A binder at this site has to fit both a glutamate-rich helical surface and neighbouring loops full of polar groups, making up for the water it displaces from each. The target is bacterial ribose 5-phosphate isomerase B, and the binder is an 88-residue miniprotein. All structures and binding outcomes here are computed estimates, and none has been measured.

Target sequence: MNRNTVVIGCDNAAVELKKTIAGYLEEKGCRVENVGCDESGDPTNYPTVAKRLCRKIIDSGYNKRGILICGTGIGMAMCANKFRGIRAAVCHDAYSAERAALSNNANVLCMGARVIGPELAKKIVDEWLPLEFKGGRSTVKLEEISGIEAENFR

Starting binder: MVKSYRFTAEYEGEKYKMSVYLFYSDKNPNKIEKMYVFVSRIFDGGRLSPFPAIIPTEEELAELLKGAKSIKDIIEKAKKFALEKYKQ

Computed backbone of the complex, before any changes:
Amino acid sequence: MNRNTVVIGCDNAAVELKKTIAGYLEEKGCRVENVGCDESGDPTNYPTVAKRLCRKIIDSGYNKRGILICGTGIGMAMCANKFRGIRAAVCHDAYSAERAALSNNANVLCMGARVIGPELAKKIVDEWLPLEFKGGRSTVKLEEISGIEAENFR
Amino acid sequence: MVKSYRFTAEYEGEKYKMSVYLFYSDKNPNKIEKMYVFVSRIFDGGRLSPFPAIIPTEEELAELLKGAKSIKDIIEKAKKFALEKYKQ
């Protein structure tokens, strides 16, 4: 039984895809923590949603992982990557999702509702969700990223 | 010159994988001029969280180095410092 907690959020352009993915995650046994948006008329800007999601991950001691959805996923990733210890990656194919998890230790998956449909998004989640970074050759490169983060966001 | 040290630690019931980088002065190669500590939680099955850096200020670094008798001593002090900051 998968007991992973996934935080999920979107801007108002991606509400239907977010609902689909949240339901899919629940079917897989995940606990889902929704941070909005929940309706297409919600005026909340995507950086506010990204902040909510990243805060929940950080406050869990980075135990939770996240999914952020907007039109392209790009703005969500840019914003999420401003948060210490958040590694957000836009993934619109299975290979990118695999490497984001195994090489880049991405704890936030970003997707674009204008780029992919719900069936591809589910396959990307299937690739990313069970994979875990456990160290290896990428560690020193990822530490270099963390050093850049700490030097520039003090 | 940079030297790195990697180890695991337990703190307040949780496991961590940590790295300490010691940056030595070009002018005085025995002097440590800055330190980066990376902290990652180890979850069941060996999954590692991303590992934000904790960088002592100049004052904090001076305190960590004060009275240190060996690199091992410095690493133990760095470990405690970083884990306390990480948990806040």

Each round alters the running best and is compared with it. Changed residues always belong to the binder.

## Round 1

Q: The binder's S19 and Y21 share a strand, and both hydrogen-bond to the target's E143. What happens with S19Y and Y21F?

A: The design is predicted to bind far worse. Y19 lies against target T139 and E143, and F21 against E143, but both hydrogen bonds vanish. Covering a carboxylate while removing its partners is probably costly, though neither change is tested alone.

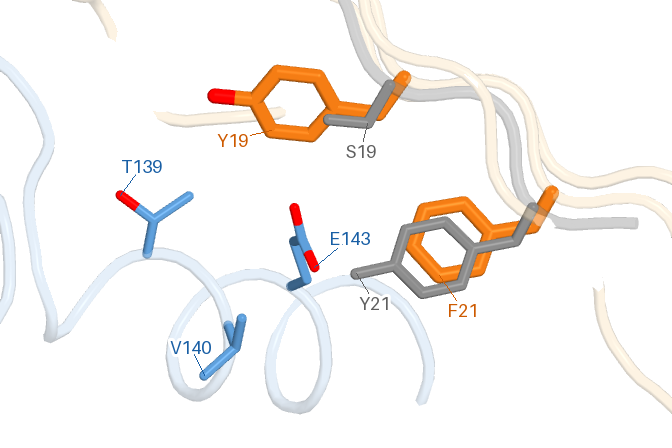
S19Y and Y21F near target T139, V140 and E143, with old side chains gray, new ones orange and target residues blue. These views use one predicted model apiece and draw its polar contacts as dashes; the discussion ignores those that don't recur across predictions.

## Round 2

Q: Strand residue F38 rests on the target's helix at E143, S146 and G147. How does F38W fare?

A: It is predicted to be harmful. W38 touches E143 and hydrogen-bonds to its backbone, but loses S146 and G147. The smaller ring seems to fit this patch better.

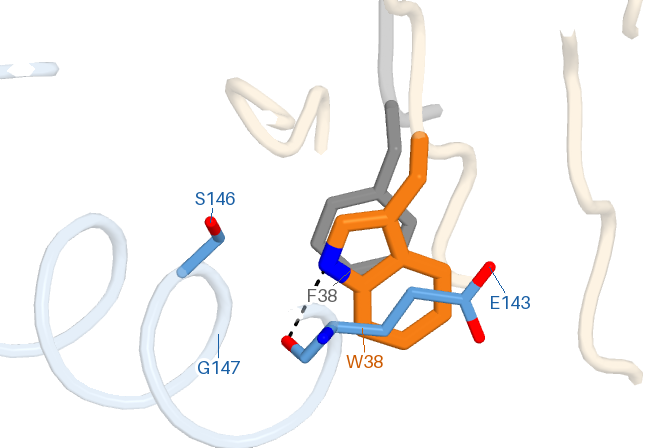
F38W with target E143, S146 and G147.

## Round 3

Q: Y21 touches and hydrogen-bonds to target E143, while helix residue K79 has no steady contact. What do Y21R and K79E do?

A: Together they are predicted to be neutral. R21 forms a salt bridge with E143, plausibly standing in for the tyrosine's bond, and E79 makes no lasting contact.

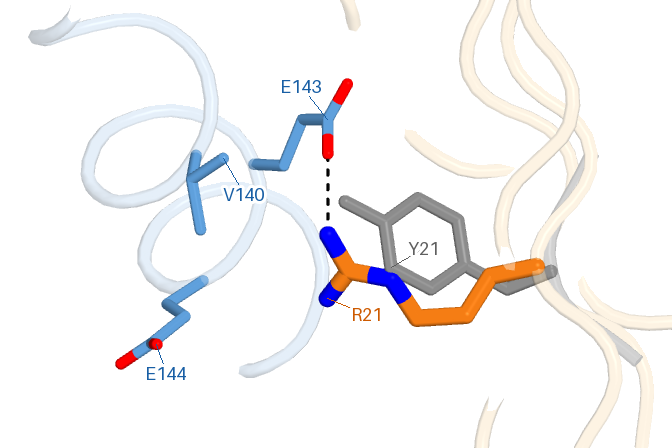
Y21R with target V140, E143 and E144.

## Round 4

Q: Loop residue S49 has a backbone hydrogen bond to target N105, and helix residue Y86 leans on target Y62. What follows from S49F and Y86T?

A: The pair is predicted to be severely damaging. F49 meets target Y62, N63 and R65 but loses the N105 bond, T86 loses Y62, and the binder's R47 no longer bonds to N63. The bulky ring may displace the loop, although either change could be responsible.

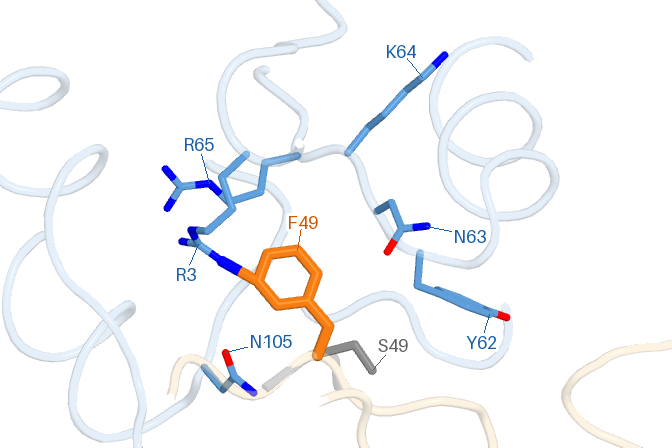
S49F with target Y62, N63, R65 and N105.

## Round 5

Q: Strand residue G46 only grazes target F133 and K134, next to S49 with its bond to N105. What is the effect of G46F and S49A?

A: The result is far inferior by the score. Both new residues merely brush the target, and the N105 bond goes, as do bonds from the binder's R41 and G45. This stretch may depend on glycine's flexibility, serine's hydroxyl or both.

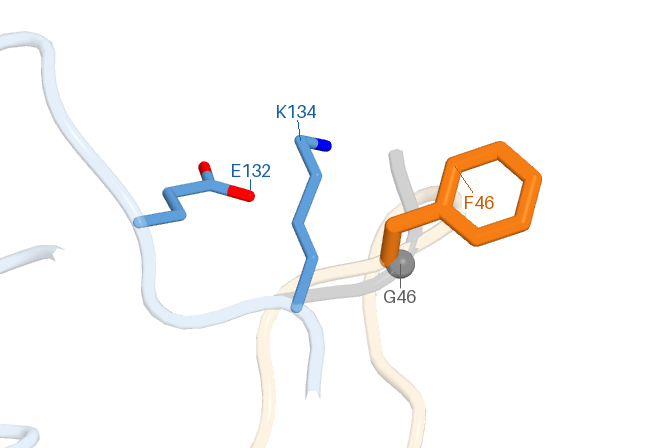
G46F with target E132 and K134.

## Round 6

Q: Strand residue L48 lies against target F133 and K134 and bonds through its backbone to N105 and F133. Y86 touches target Y62. How do L48Y and Y86Q compare?

A: They are predicted to be deleterious. Y48 contacts F133, K134 and G135 but loses both backbone bonds, and Q86 leaves Y62. The ring may push the main chain out of position, though the loss at 86 could also matter.

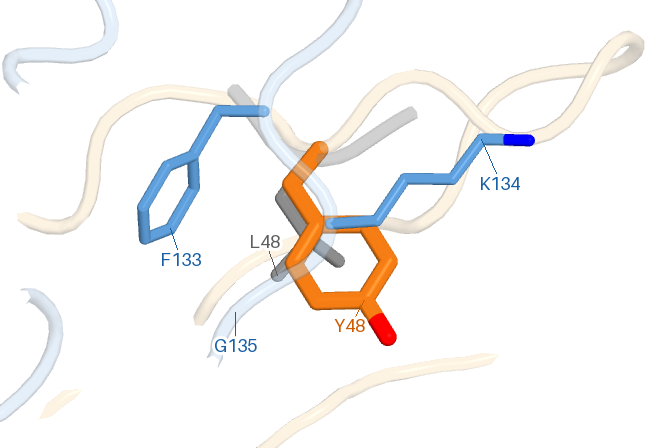
L48Y with target F133, K134 and G135.

## Round 7

Q: Loop residue F51 nestles against target F133, L142 and E143, with a backbone bond to S146. S70, in another loop, has no steady contact. What about F51I and S70T?

A: This design is predicted to bind worse. I51 keeps E143 and the S146 bond but loses F133 and L142, while T70 stays uninvolved. Reduced hydrophobic contact at 51 is the likelier cause.

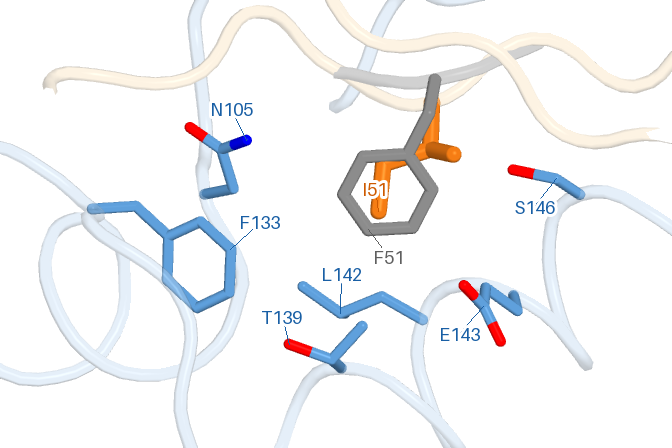
F51I with target F133, L142, E143 and S146.

## Round 8

Q: Y21 both touches and hydrogen-bonds to target E143. What does Y21W do?

A: It is predicted to be beneficial and joins the running best. W21 keeps a hydrogen bond to E143 and spreads onto V140 and E144, while the binder's K34 gains a salt bridge with target E151. The indole probably helps by covering more surface while still donating a hydrogen bond.

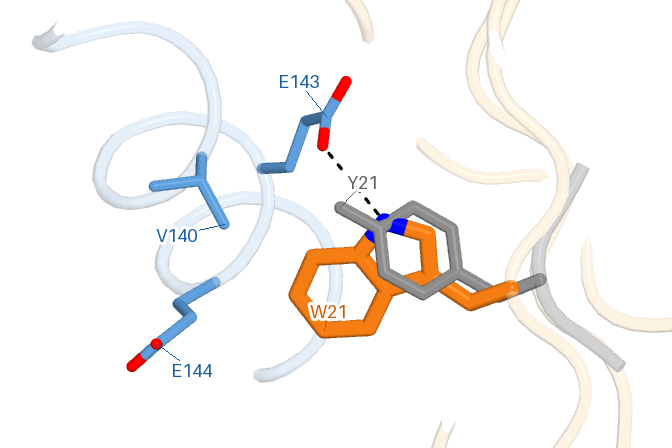
Y21W with target V140, E143 and E144.

## Round 9

Q: Loop residue P50 sits against target G85, R87, N105 and N107. What comes of P50A?

A: It is predicted to be harmless, but is not kept. A50 touches only Y62 and G85, and the binder's R41 and L48 lose hydrogen bonds. The contacts do not explain why this costs so little.

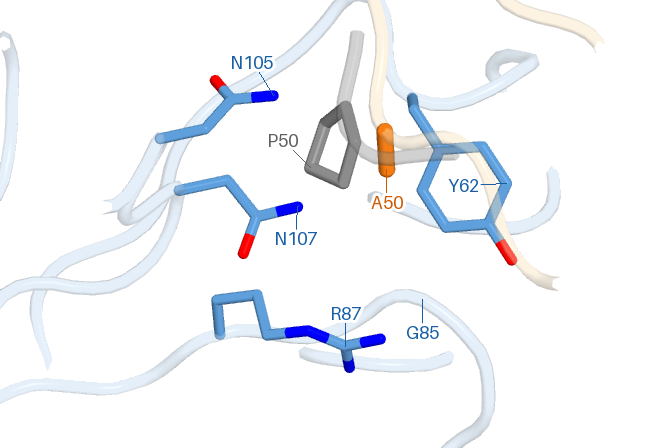
P50A with target Y62, G85, R87, N105 and N107.

## Round 10

Q: On separate strands, S4 has no steady contact and P52 touches target Y62, R84 and G85. How do S4E and P52I fare?

A: The pair is predicted to be advantageous, and both enter the running best. E4 just grazes target V140, I52 keeps Y62 and R84, and the binder's F51 trades target F133 for T139. Isoleucine generally suits a strand better than proline, but neither change can be credited alone.

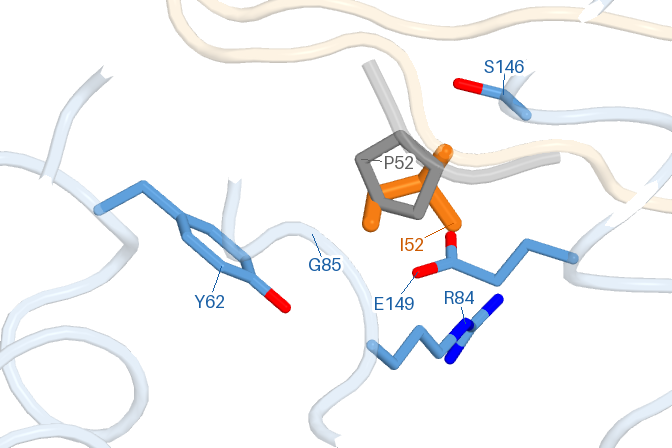
P52I with target Y62, R84 and G85.

## Round 11

Q: Loop residue G45 has a backbone bond to target K134. L48 touches F133 and K134, with backbone bonds to N105 and F133. What happens with G45A and L48F?

A: They are predicted to be harmful. A45 keeps its bond, and F48 keeps its packing and the N105 bond but loses backbone pairing with F133. Y48 also lost that pairing, suggesting that rings fit poorly here, although both came with a second change.

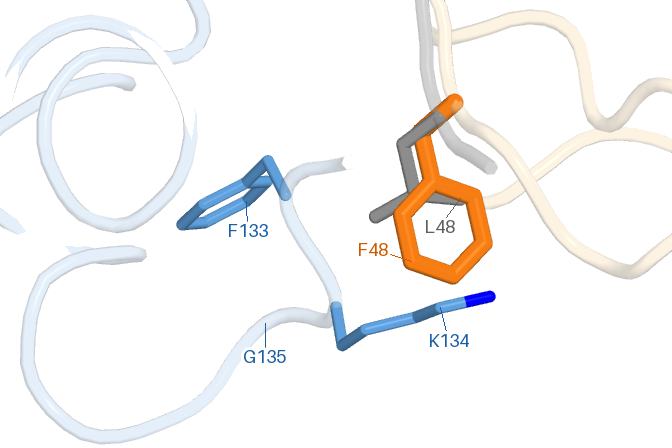
L48F with target F133, K134 and G135.

## Round 12

Q: In the present running best, P50 touches target G85, R87 and N107. What does P50A do in this setting?

A: Predicted binding is about the same. A50 retains only G85, and the binder's W21 loses its bond to target E143. The proline's extra contacts appear to contribute little.

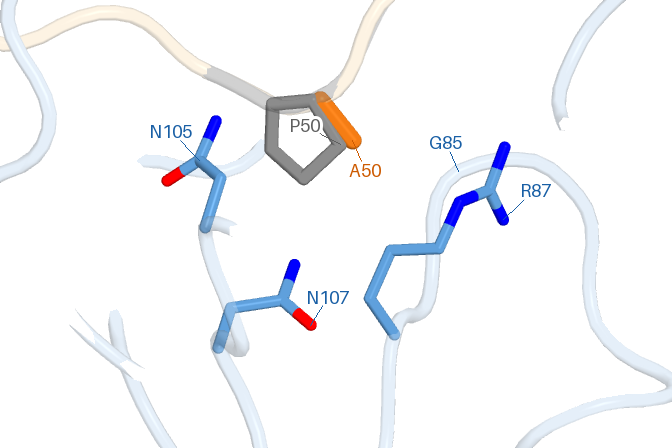
P50A with target G85, R87, N105 and N107.

## Round 13

Q: G45 bonds to target K134 through its backbone. What is the effect of G45R?

A: It is predicted to be neutral and is not adopted. R45 preserves that bond and adds a salt bridge with target E132, perhaps too exposed to water to add much. This tolerance points toward L48F as the likelier problem in round 11.

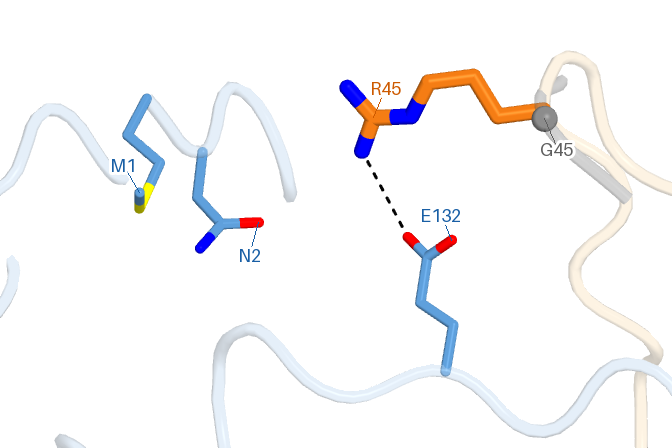
G45R with target M1, N2 and E132.

## Round 14

Q: Strand residue A53 rests against target S146. How does A53V compare?

A: It is inferior by the score. V53 adds contact with target A150 and a backbone bond to R84, but the binder's Y36, S49 and P50 lose target G147, N105 and R87, respectively. The branched side chain may wedge its neighbours away.

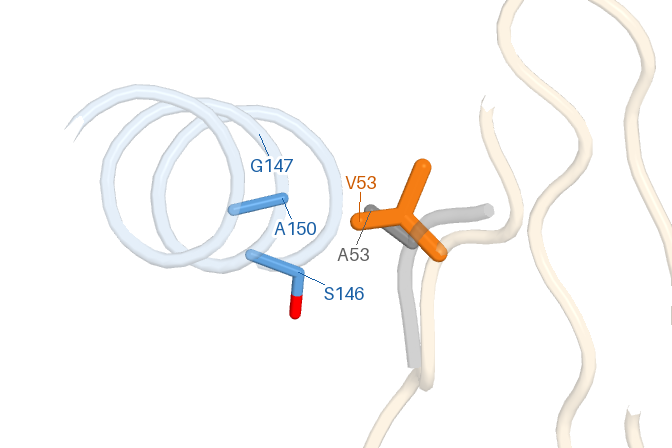
A53V with target S146, G147 and A150.

## Round 15

Q: I52 lies against target Y62 and R84. What follows from I52Q?

A: It is predicted to be tolerated, without a gain, so isoleucine stays. Q52 exchanges that packing for a hydrogen bond to Y62. The position apparently does not require a hydrophobic side chain.

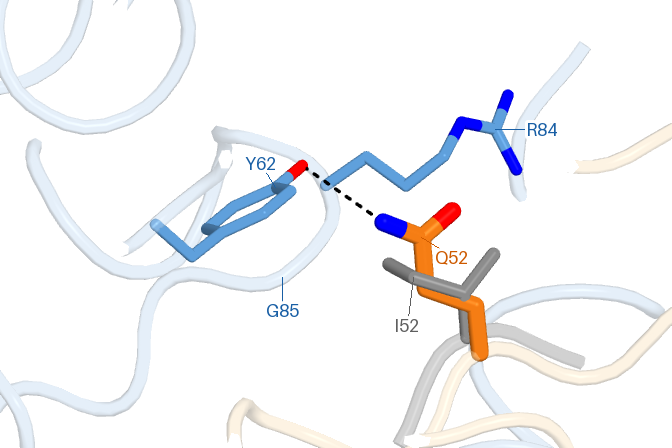
I52Q with target Y62, R84 and G85.

## Round 16

Q: Strand residue R6 forms a salt bridge with target E143. What does the charge reversal R6E do?

A: It is predicted to be harmless, though not carried forward. E6 has no steady contact, and the binder's F38 and F51 lose their links to target S146. The bridge may be dispensable because S19 and W21 also supply partners for E143.

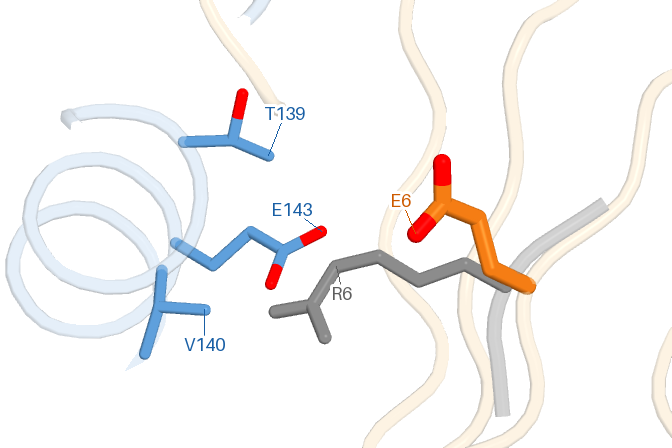
R6E with target T139, V140 and E143.

## What this target wants

The overall best carries S4E, Y21W and P52I. It is predicted to bind better than the starting design, with a confidently modelled interface.

Final binder: MVKEYRFTAEYEGEKYKMSVWLFYSDKNPNKIEKMYVFVSRIFDGGRLSPFIAIIPTEEELAELLKGAKSIKDIIEKAKKFALEKYKQ

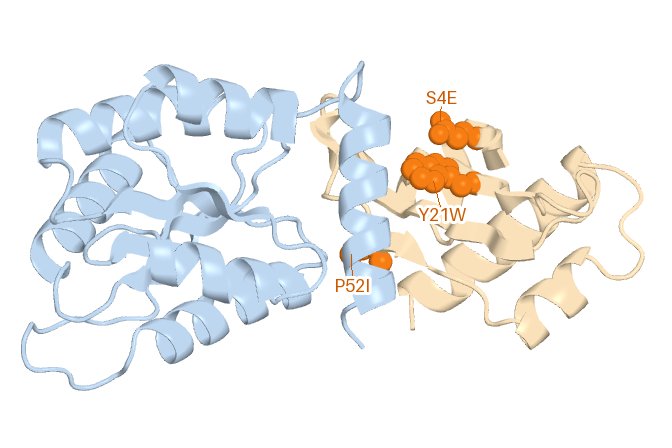
The final complex, with the target pale blue, the binder pale orange and side chains that differ from the start as orange spheres.

Along the target's helix, the predictions favor hydrogen-bond donors for E143, surrounded by well-fitted aromatic rings. That means serine at binder position 19 and tryptophan at 21, the only change shown to help on its own. They also favor phenylalanine at 38, probably phenylalanine at 51 beside target L142, and a small alanine at 53. The binder's Y36 and I55 cover the helix near target A150 and E151, but were never varied.

Against the target's loops, the predictions favor keeping the binder's G46, L48 and S49, a stretch whose backbone bonds to target N105 and F133, and perhaps Y86, though all this evidence comes from paired changes. Binder positions 6, 45, 50 and 52 are more forgiving, and the salt bridges from 6 and 45 make little predicted difference.

The modelling argues against stripping E143 of its hydrogen-bond partners, enlarging 38 or 53, and placing rings at 46, 48 or 49, where new contacts tend to come at the expense of existing backbone bonds.